# Mutating a nanobody against a Dabb family protein

Target, a Dabb family protein from the Terrabacteria group: MVRHVALFRWKDGTTAADVSRVEEGLRPLPSQIPCIRAYRFGRDLGIQEGNADFAVVADFEDEDGLRTYAEHPIHVAVVSERIRPLVRSREAIQYVIEDSD

Starting nanobody: QVQLQESGGGLVQAGGSLRLSCTTSGFTSNIYSISWFRQAPGEEREFVGAIYWEDGSTDYADSVKGRFTISRDNAKNTFYLQMNSLKTEDTAVYYCAAIITTSPSPYFHHFRPYWGQGTQVTVSS

The predicted pose of the binder on its target:
């Protein structure tokens, strides 16, 4: 399996309502994009300095599933309309995992 | 093991209505959603709508909002797609899918789709 991790830092002035709109767009994706095998996201707890603000973790059977997700019109719309306007910076990684992680 | 079978497809005139059924067997409490998809010839399978198991809420593609309604029976083993005000562009093979989660409570983290065989809907002008 392939795991995708994205970490986001928001622009100054990003509101809780803005982040709620991101979560509302992400929550239904596993029902809309069937190649998603695992899906988790959430806000940083604010416990430690220097942390990112938000994370998305998504698992796929293979790299083709990841590509299908990345290019999927529903995902692209969520990113372009709800996420990208808030983003100060983004870091991402993809790596191989065992099926039962 | 969850199995799904669609029924209720057929030929209908534009402006008409049709109700599809999705019967599940091997019913389980770990269903995340029942989702409807459709595929026209030469196109990719597209999302139509979903009903979520936990709270019964629904979600629809923009192209069908206000015309299509998803519901479930009291036994929660049959799901319906009510299609009203049908258009020729609604012509497709319609599939139901059970999106199964195996995650420990309270999080639904892991997902696997189980597909029905599909039912043809043809909307004539």
């Amino acid at each position: 399996m392939v795991r995708h991790v994205a970490l986001f830092r928001w622009k100054d002035g990003t509101t809780a309502a803005d982040v709620s709109r991101v979560e509302e767009g992400l929550r239904p994706l596993p029902s809309q994009i069937p190649c998603i095998r695992a899906y988790r996201f959430g806000r940083d707890l604010g416990i430690q300095e220097g942390n990112a603000d938000f994370a998305v973790v998504a698992d796929f059977e293979d790299e083709d599933g990841l590509r299908t997700y990345a290019e999927h019109p529903i995902h692209v719309a969520v990113v372009s309309e709800r996420i990208r306007p808030l983003v100060r910076s983004r870091e991402a990684i993809q790596y191989v995992i065992e099926d039962s992680d | 093991q969850v199995q799904l079978q669609e029924s209720g497809g057929g030929l209908v005139q534009a402006g008409g209505s049709l109700r599809l059924s999705c019967t599940t067997s091997g019913f389980t409490s770990n269903i995340y959603s029942i989702s409807w998809f459709r595929q026209a010839p030469g196109e990719e399978r597209e999302f139509v709508g979903a009903i979520y198991w936990e709270d019964g809420s629904t979600d629809y593609a923009d192209s069908v909002k206000g015309r299509f309604t998803i519901s479930r029976d009291n036994a929660k083993n049959t799901f319906y797609l009510q299609m009203n005000s049908l258009k020729t562009e609604d012509t497709a093979v319609y599939y139901c899918a059970a999106i199964i989660t195996t995650s420990p409570s309270p999080y639904f983290h892991h997902f696997r789709p189980y597909w029905g065989q599909g039912t043809q809907v043809t909307v004539s002008s």

The site ran from the target helix carrying Arg27, Pro30, Ser31 and Gln32, through loop residue Pro34, into the strand beginning at Arg37. The nanobody, numbered sequentially here, met the helix and loop with CDR1, CDR2 and its framework, and laid CDR3 along the strand. All structures and binding outcomes here were predicted by computer, not measured.

## Round 1: F108Y

Binder Phe108, in CDR3, only grazed target Tyr39. F108Y was predicted to yield a tighter binder and became the working design. The tyrosine had no lasting target partner, so the contacts left the gain unexplained.

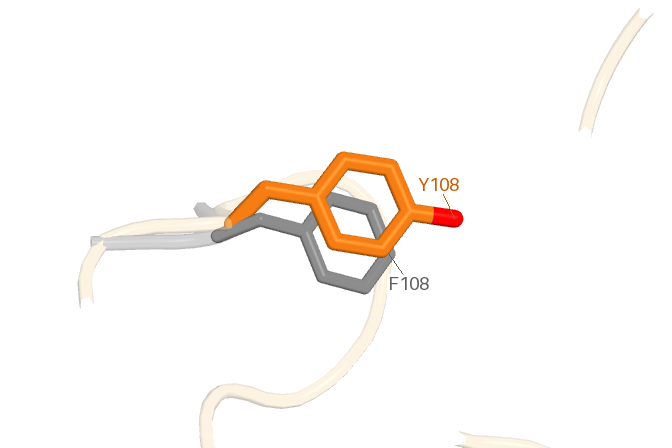
F108Y, with no target residue near enough to draw; close-ups show old side chains in gray, new ones in orange and target residues in blue. Each close-up shows one of several predicted models, with close polar atoms joined by dashes; only those that persist from model to model count as bonds in the text.

## Round 2: H110Y

Binder His110 rested against target Ala38. The call for H110Y was that predicted binding went down, and it was dropped. The tyrosine packed against and hydrogen-bonded to target Ser100, near the chain's end, perhaps a poor trade for contact with the strand.

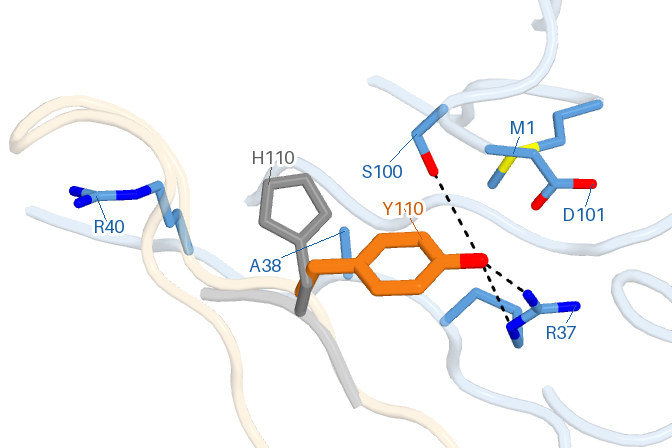
H110Y with target Arg37, Ala38, Arg40, Ser100 and Asp101.

## Round 3: S33T+D59T+I99W

Binder Ser33 hydrogen-bonded to target Ser31, while binder Asp59 brushed target Pro28 and Gln32, and binder Ile99 brushed target Pro30 and Ser31. In the modelled complex, this variant bound far less favorably than the working design. No reliable pose emerged. Tryptophan may have crowded the helix, though the three mutations could not be separated.

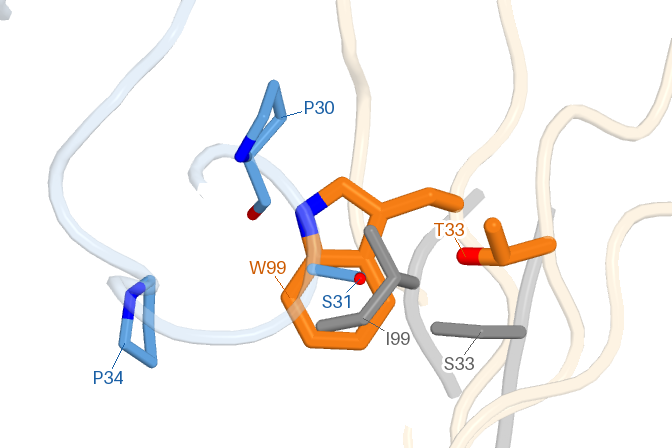
I99W and S33T with target Pro30, Ser31 and Pro34.

## Round 4: A50Q+D59L+F111W

Binder Ala50 and Asp59 lightly touched the target helix. Binder Phe111 lay against target Pro30, Ala38 and Tyr39 and paired its backbone with Arg37. Under these mutations, predicted affinity fell sharply. The variant could not be placed with confidence, possibly because three bulkier side chains would not fit together.

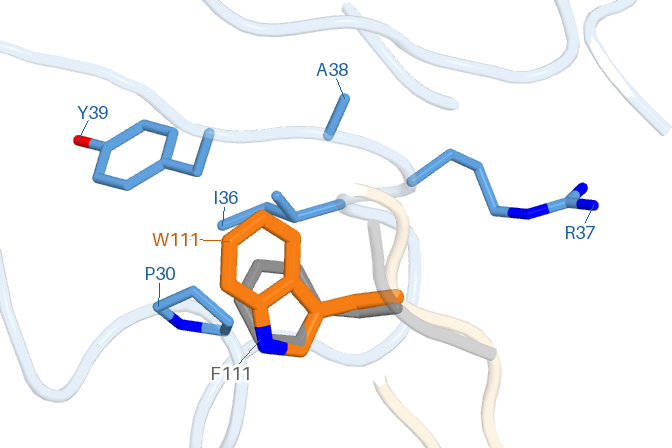
F111W laid onto the earlier pose, with target Pro30, Arg37, Ala38 and Tyr39.

## Round 5: P104S+H110Y

Binder Pro104 had no regular partner, and binder His110 still lay on target Ala38. If tested, this pair would be expected to come out behind the working design. In the binder, Ser104 stayed unengaged, Tyr110 touched target Ala38 and Ser100, and Tyr108 reached target Arg40. The added contacts did not explain the loss, which echoed H110Y alone.

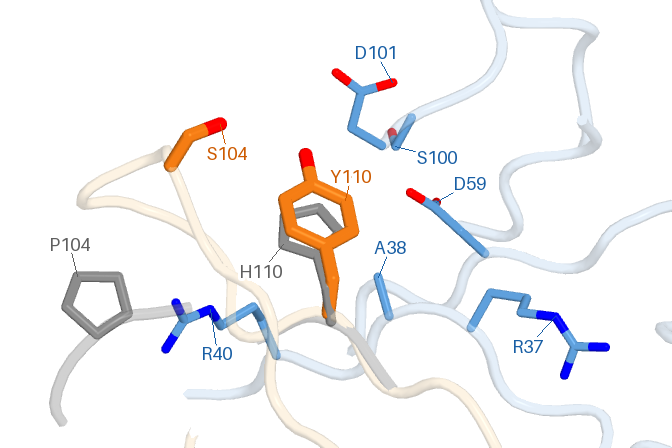
H110Y and P104S with target Arg37, Ala38, Arg40 and Ser100.

## Round 6: S33Y+H109Q

Binder Ser33 hydrogen-bonded to target Ser31. Binder His109 paired its backbone with target Tyr39, and both packed against and hydrogen-bonded to Arg40. These mutations were predicted to yield a looser binder.

The pose moved, putting binder Tyr33 against target Pro28 and Ser31 and pairing the binder's Gln109 backbone with target Phe41. New packing appeared elsewhere, but it may not have repaid the lost hydrogen bonds to target Arg27, Ser31 and Arg40.

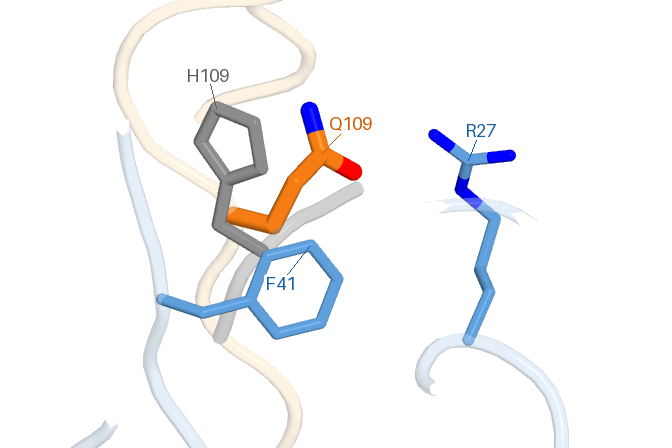
H109Q with target Arg27 and Phe41, the old binder laid onto the new pose.

## Round 7: Y32F+Y52P+F111W

Binder Tyr32 hydrogen-bonded to the backbone of target Arg27, binder Tyr52 covered target Pro28 and Ser31, and binder Phe111 bridged helix and strand. The computed call was that binding went down steeply.

In a shifted pose, binder Trp111 contacted target Arg27, Pro30, Tyr39 and Phe41. Binder Phe32 packed against Arg27 without the hydrogen bond, and Pro52 lost touch with the target. Uncovering the helix plausibly contributed, and proline may also have distorted CDR2.

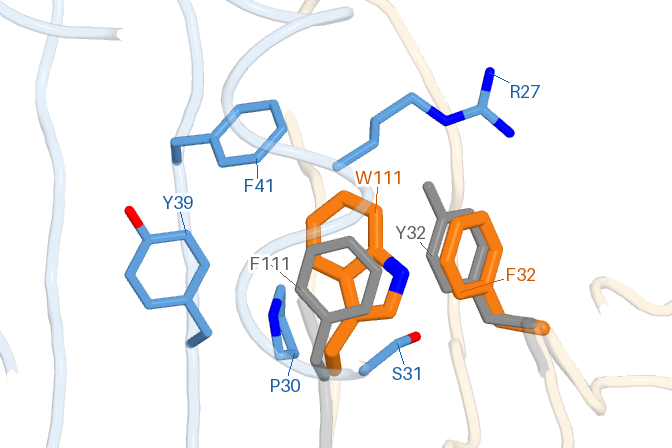
F111W and Y32F with target Arg27, Pro30, Tyr39 and Phe41, the old binder laid onto the new pose.

## Round 8: T101L+P104S+H110Y

Binder Thr101 and Pro104 made no persistent contact, while binder His110 touched target Ala38. In the modelled complex, this variant bound far more favorably and became the working design.

The nanobody resettled. Its Leu101 just grazed target Arg27, its Ser104 remained free, and its Tyr110 packed against and hydrogen-bonded to target Arg40. Binder Tyr52 gained a hydrogen bond to target Gln32, and binder Arg45 met target Pro34. Binder Tyr32 traded its hydrogen bond to target Arg27 for packing, and binder His109 gave up its backbone pairing with target Tyr39.

Only T101L distinguished this variant from that of round 5, so leucine made the difference in this background. With so little direct contact, it probably acted by favoring a different seating of CDR3.

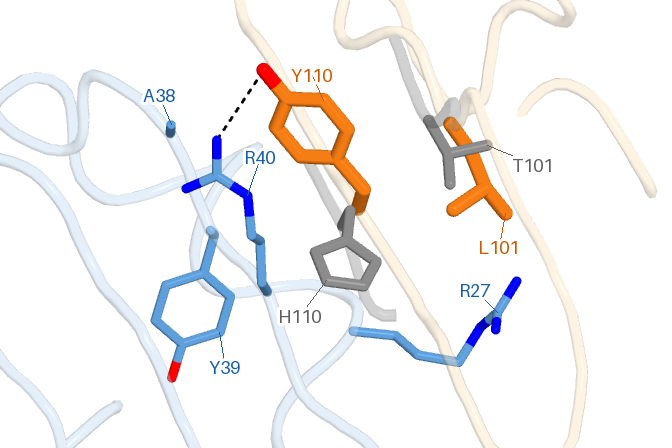
H110Y and T101L with target Arg27, Ala38, Tyr39 and Arg40, the old binder laid onto the new pose.

## Round 9: F111V+P113L

Binder Phe111 now sat among target Arg27, Pro30, Tyr39 and Phe41, its backbone paired with Tyr39. Binder Pro113 lay against target Arg37. Under these mutations, predicted affinity dropped heavily, and no dependable pose remained. Valine probably could not fill the ring's place, and losing proline may have loosened the loop.

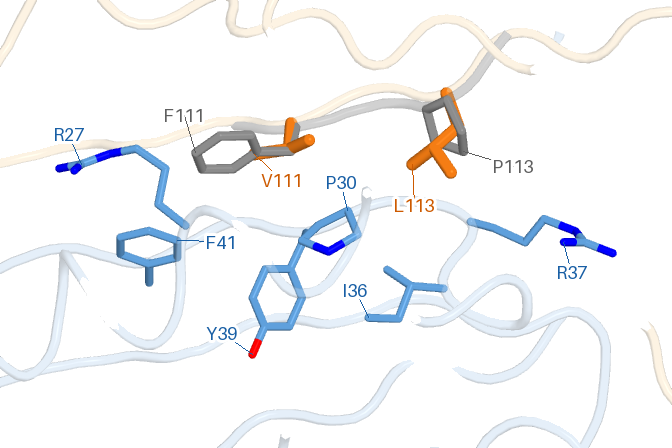
F111V and P113L with target Arg27, Pro30, Arg37, Tyr39 and Phe41.

## Round 10: A50L+D59N+Y107L

Binder Ala50 skimmed target Ser31, binder Asp59 hydrogen-bonded to target Gln32, and binder Tyr107 leaned on target Arg43. In a test, this variant would be expected to trail the working design.

Binder Leu50 pressed against target Gln32, which lost its hydrogen bonds to binder positions 52 and 59. Binder Leu107 paired its backbone with target Arg43. Disturbing the glutamine's polar partners was a likely cost.

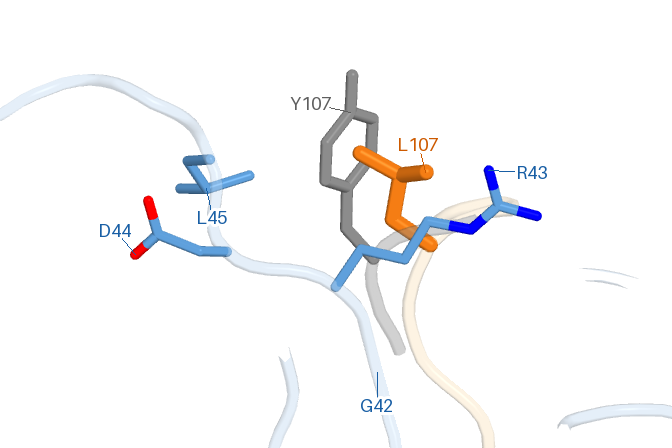
Y107L with target Gly42, Arg43, Asp44 and Leu45.

## Round 11: S104W+H109A+P113Y

Binder Ser104 had no steady partner, and binder Pro113 touched target Arg37. Binder His109 hydrogen-bonded to target Arg27 and held Phe41 through packing and backbone pairing. These mutations were predicted to yield a much looser binder.

Binder Trp104 reached target Ser100, and binder Tyr113 touched target Pro34 and hydrogen-bonded to the backbones of Pro30 and Ser31. Binder Ala109, however, only brushed target Ala38 and Arg40. The lost grip on the strand may have outweighed the additions.

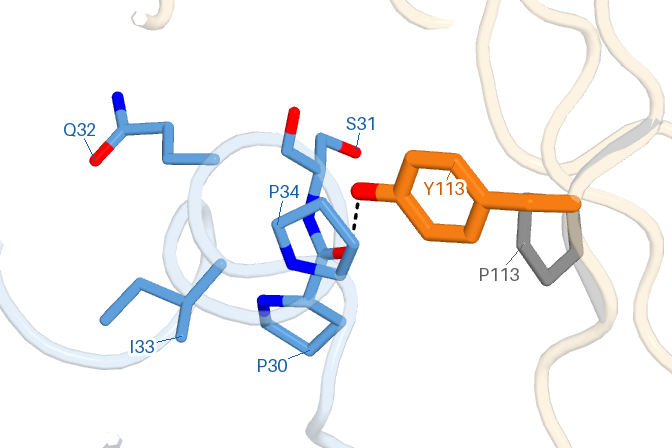
P113Y with target Pro30, Ser31 and Pro34, the old binder laid onto the new pose.

## Round 12: W53V+Y110F

Binder Trp53 made no consistent contact, while binder Tyr110 packed against and hydrogen-bonded to target Arg40. The call was that predicted binding went up, and both mutations entered the working design.

Binder Val53 remained unengaged, and binder Phe110 lay across target Ala38 and Arg40. The hydroxyl thus appeared dispensable, and a plain ring may have sat better on the strand, although V53 could have helped indirectly.

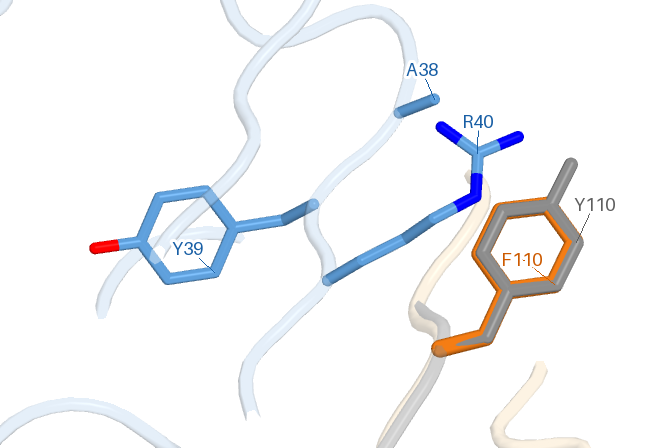
Y110F with target Ala38, Tyr39 and Arg40.

## Round 13: Y32D

Binder Tyr32 lay against target Arg27. In the modelled complex, Y32D bound far less favorably than the working design. Yet binder Asp32 and Glu54 both formed salt bridges with that arginine. Exposed charge pairs must pay for shedding water, and these probably could not replace an aromatic ring packed along the arginine.

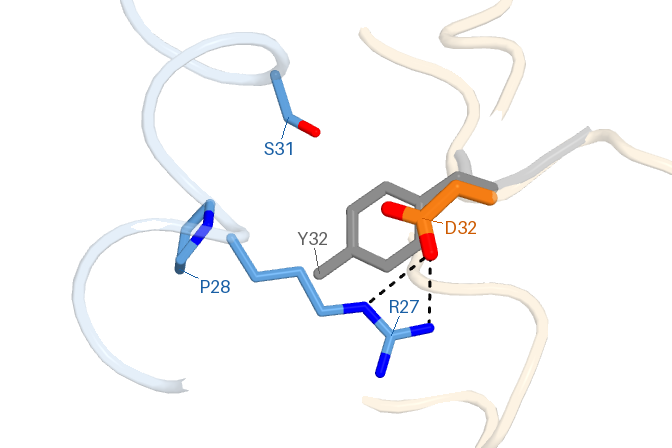
Y32D with target Arg27, Pro28 and Ser31.

## Round 14: S35N+Y52G

Binder Ser35 hydrogen-bonded to the backbone of target Ser31. Binder Tyr52 covered target Pro28 and Ser31 and hydrogen-bonded to Gln32. Under this pair, computed affinity fell a long way, leaving no trustworthy pose. Glycine removed the ring, and asparagine may have been too large for the serine's place.

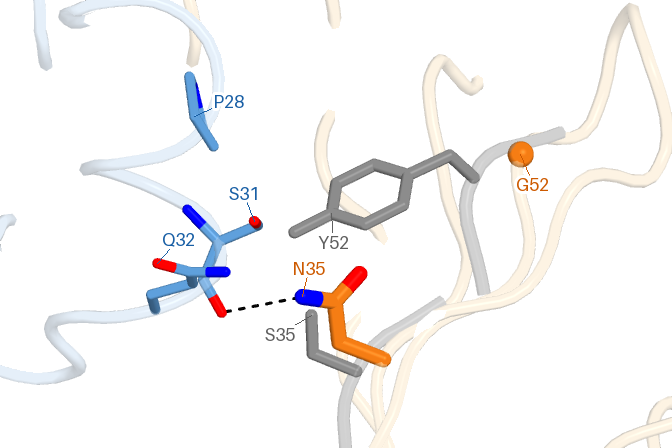
S35N and Y52G with target Pro28, Ser31 and Gln32.

## Round 15: I99V+H109N

Binder Ile99 packed against target Pro30 and Ser31, and binder His109 held target Phe41. If tested, this pair would be expected to finish about level with the working design, which was retained. Both replacements preserved those contacts, probably explaining the tie, and binder Asn109 added a hydrogen bond to the backbone of target Phe41.

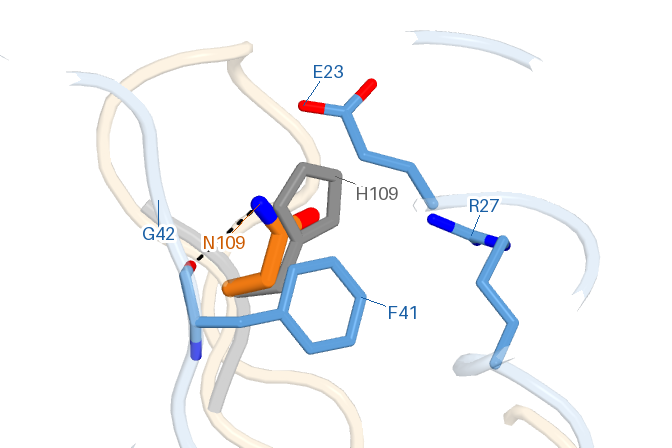
H109N with target Glu23, Arg27, Phe41 and Gly42.

## Round 16: S33Q+Y52D+L101Y

Binder Ser33 hydrogen-bonded to target Ser31, binder Tyr52 lay over the helix, and binder Leu101 grazed target Arg27. These mutations were predicted to yield a weaker binder.

Binder Gln33 kept the hydrogen bond, and binder Tyr101 packed against and hydrogen-bonded to target Arg27. Binder Asp52 found no stable partner, making the missing ring a plausible cause.

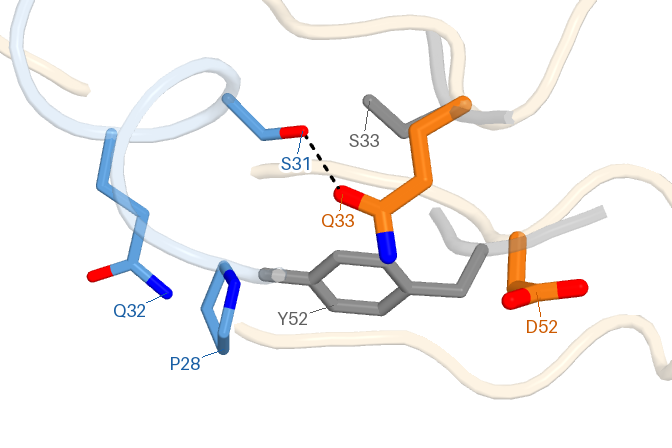
Y52D and S33Q with target Pro28, Ser31 and Gln32.

## Round 17: Y52R

Binder Tyr52 engaged target Pro28, Ser31 and Gln32. The call for Y52R alone was that predicted binding went down. Arginine kept none of those contacts, suggesting that a flexible, charged chain could not stand in for a rigid ring with a placed hydroxyl.

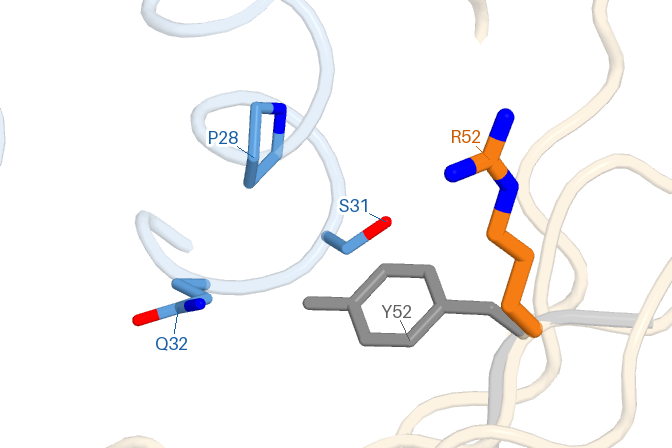
Y52R with target Pro28, Ser31 and Gln32.

## Round 18: S35V+Y52K

Binder Ser35 bonded to the backbone of target Ser31, while binder Tyr52 covered the same helix. In the modelled complex, this variant bound much less favorably than the working design, and its placement was uncertain. Valine lacks serine's hydroxyl and lysine lacks tyrosine's ring, so both holds on the helix were probably lost.

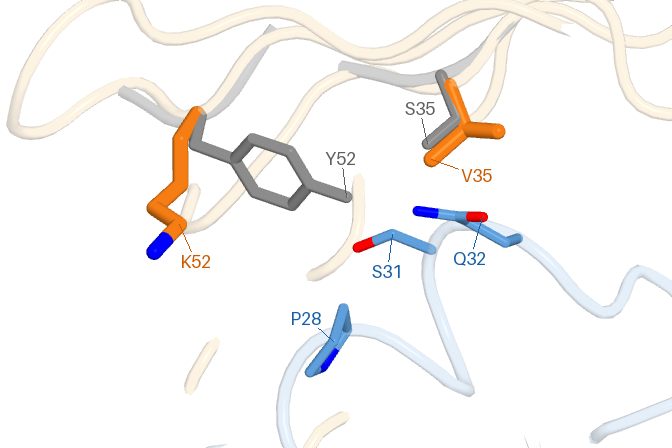
Y52K and S35V laid onto the earlier pose, with target Pro28, Ser31 and Gln32.

## The resulting design: W53V+T101L+P104S+F108Y+H110F

The best design was that of round 12, which built on rounds 1 and 8. It was predicted to bind far better than the starting nanobody, through a confidently modelled interface.

Its sequence: QVQLQESGGGLVQAGGSLRLSCTTSGFTSNIYSISWFRQAPGEEREFVGAIYVEDGSTDYADSVKGRFTISRDNAKNTFYLQMNSLKTEDTAVYYCAAIILTSSSPYYHFFRPYWGQGTQVTVSS

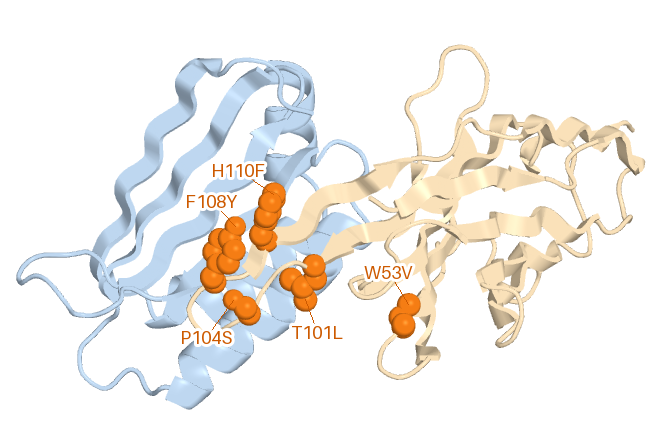
The whole final complex, with the target pale blue, the binder pale orange and side chains that differ from the start as orange spheres.

## What this target wants from a binder

Along the target helix, the predictions favored aromatic packing beside small polar side chains. Binder Tyr32 lay on target Arg27, and binder Tyr52 covered target Pro28 and Ser31, with single mutations supporting both tyrosines. Binder Ser33 and Ser35 hydrogen-bonded to target Ser31, while binder Tyr52 and Asp59 held target Gln32. The framework's Phe37, Arg45 and Trp115 packed around target Pro34.

Along the strand, they favored backbone pairing from binder positions 109 and 111 to target Phe41 and Tyr39, with phenylalanines at binder positions 110 and 111. Histidine or asparagine served at 109, alongside isoleucine or valine, respectively, at 99. Binder Leu101 and Tyr108 improved predicted binding despite little direct contact.

The predictions disfavored charged replacements for binder Tyr32 or Tyr52, even where salt bridges formed. Combinations that replaced binder Ser35, Phe111 or Pro113, or added bulk at binder positions 50 or 99, also fared poorly, though no single mutation in them could be blamed. Extra contacts seldom helped when they came at the expense of the rings on the helix or the pairing along the strand.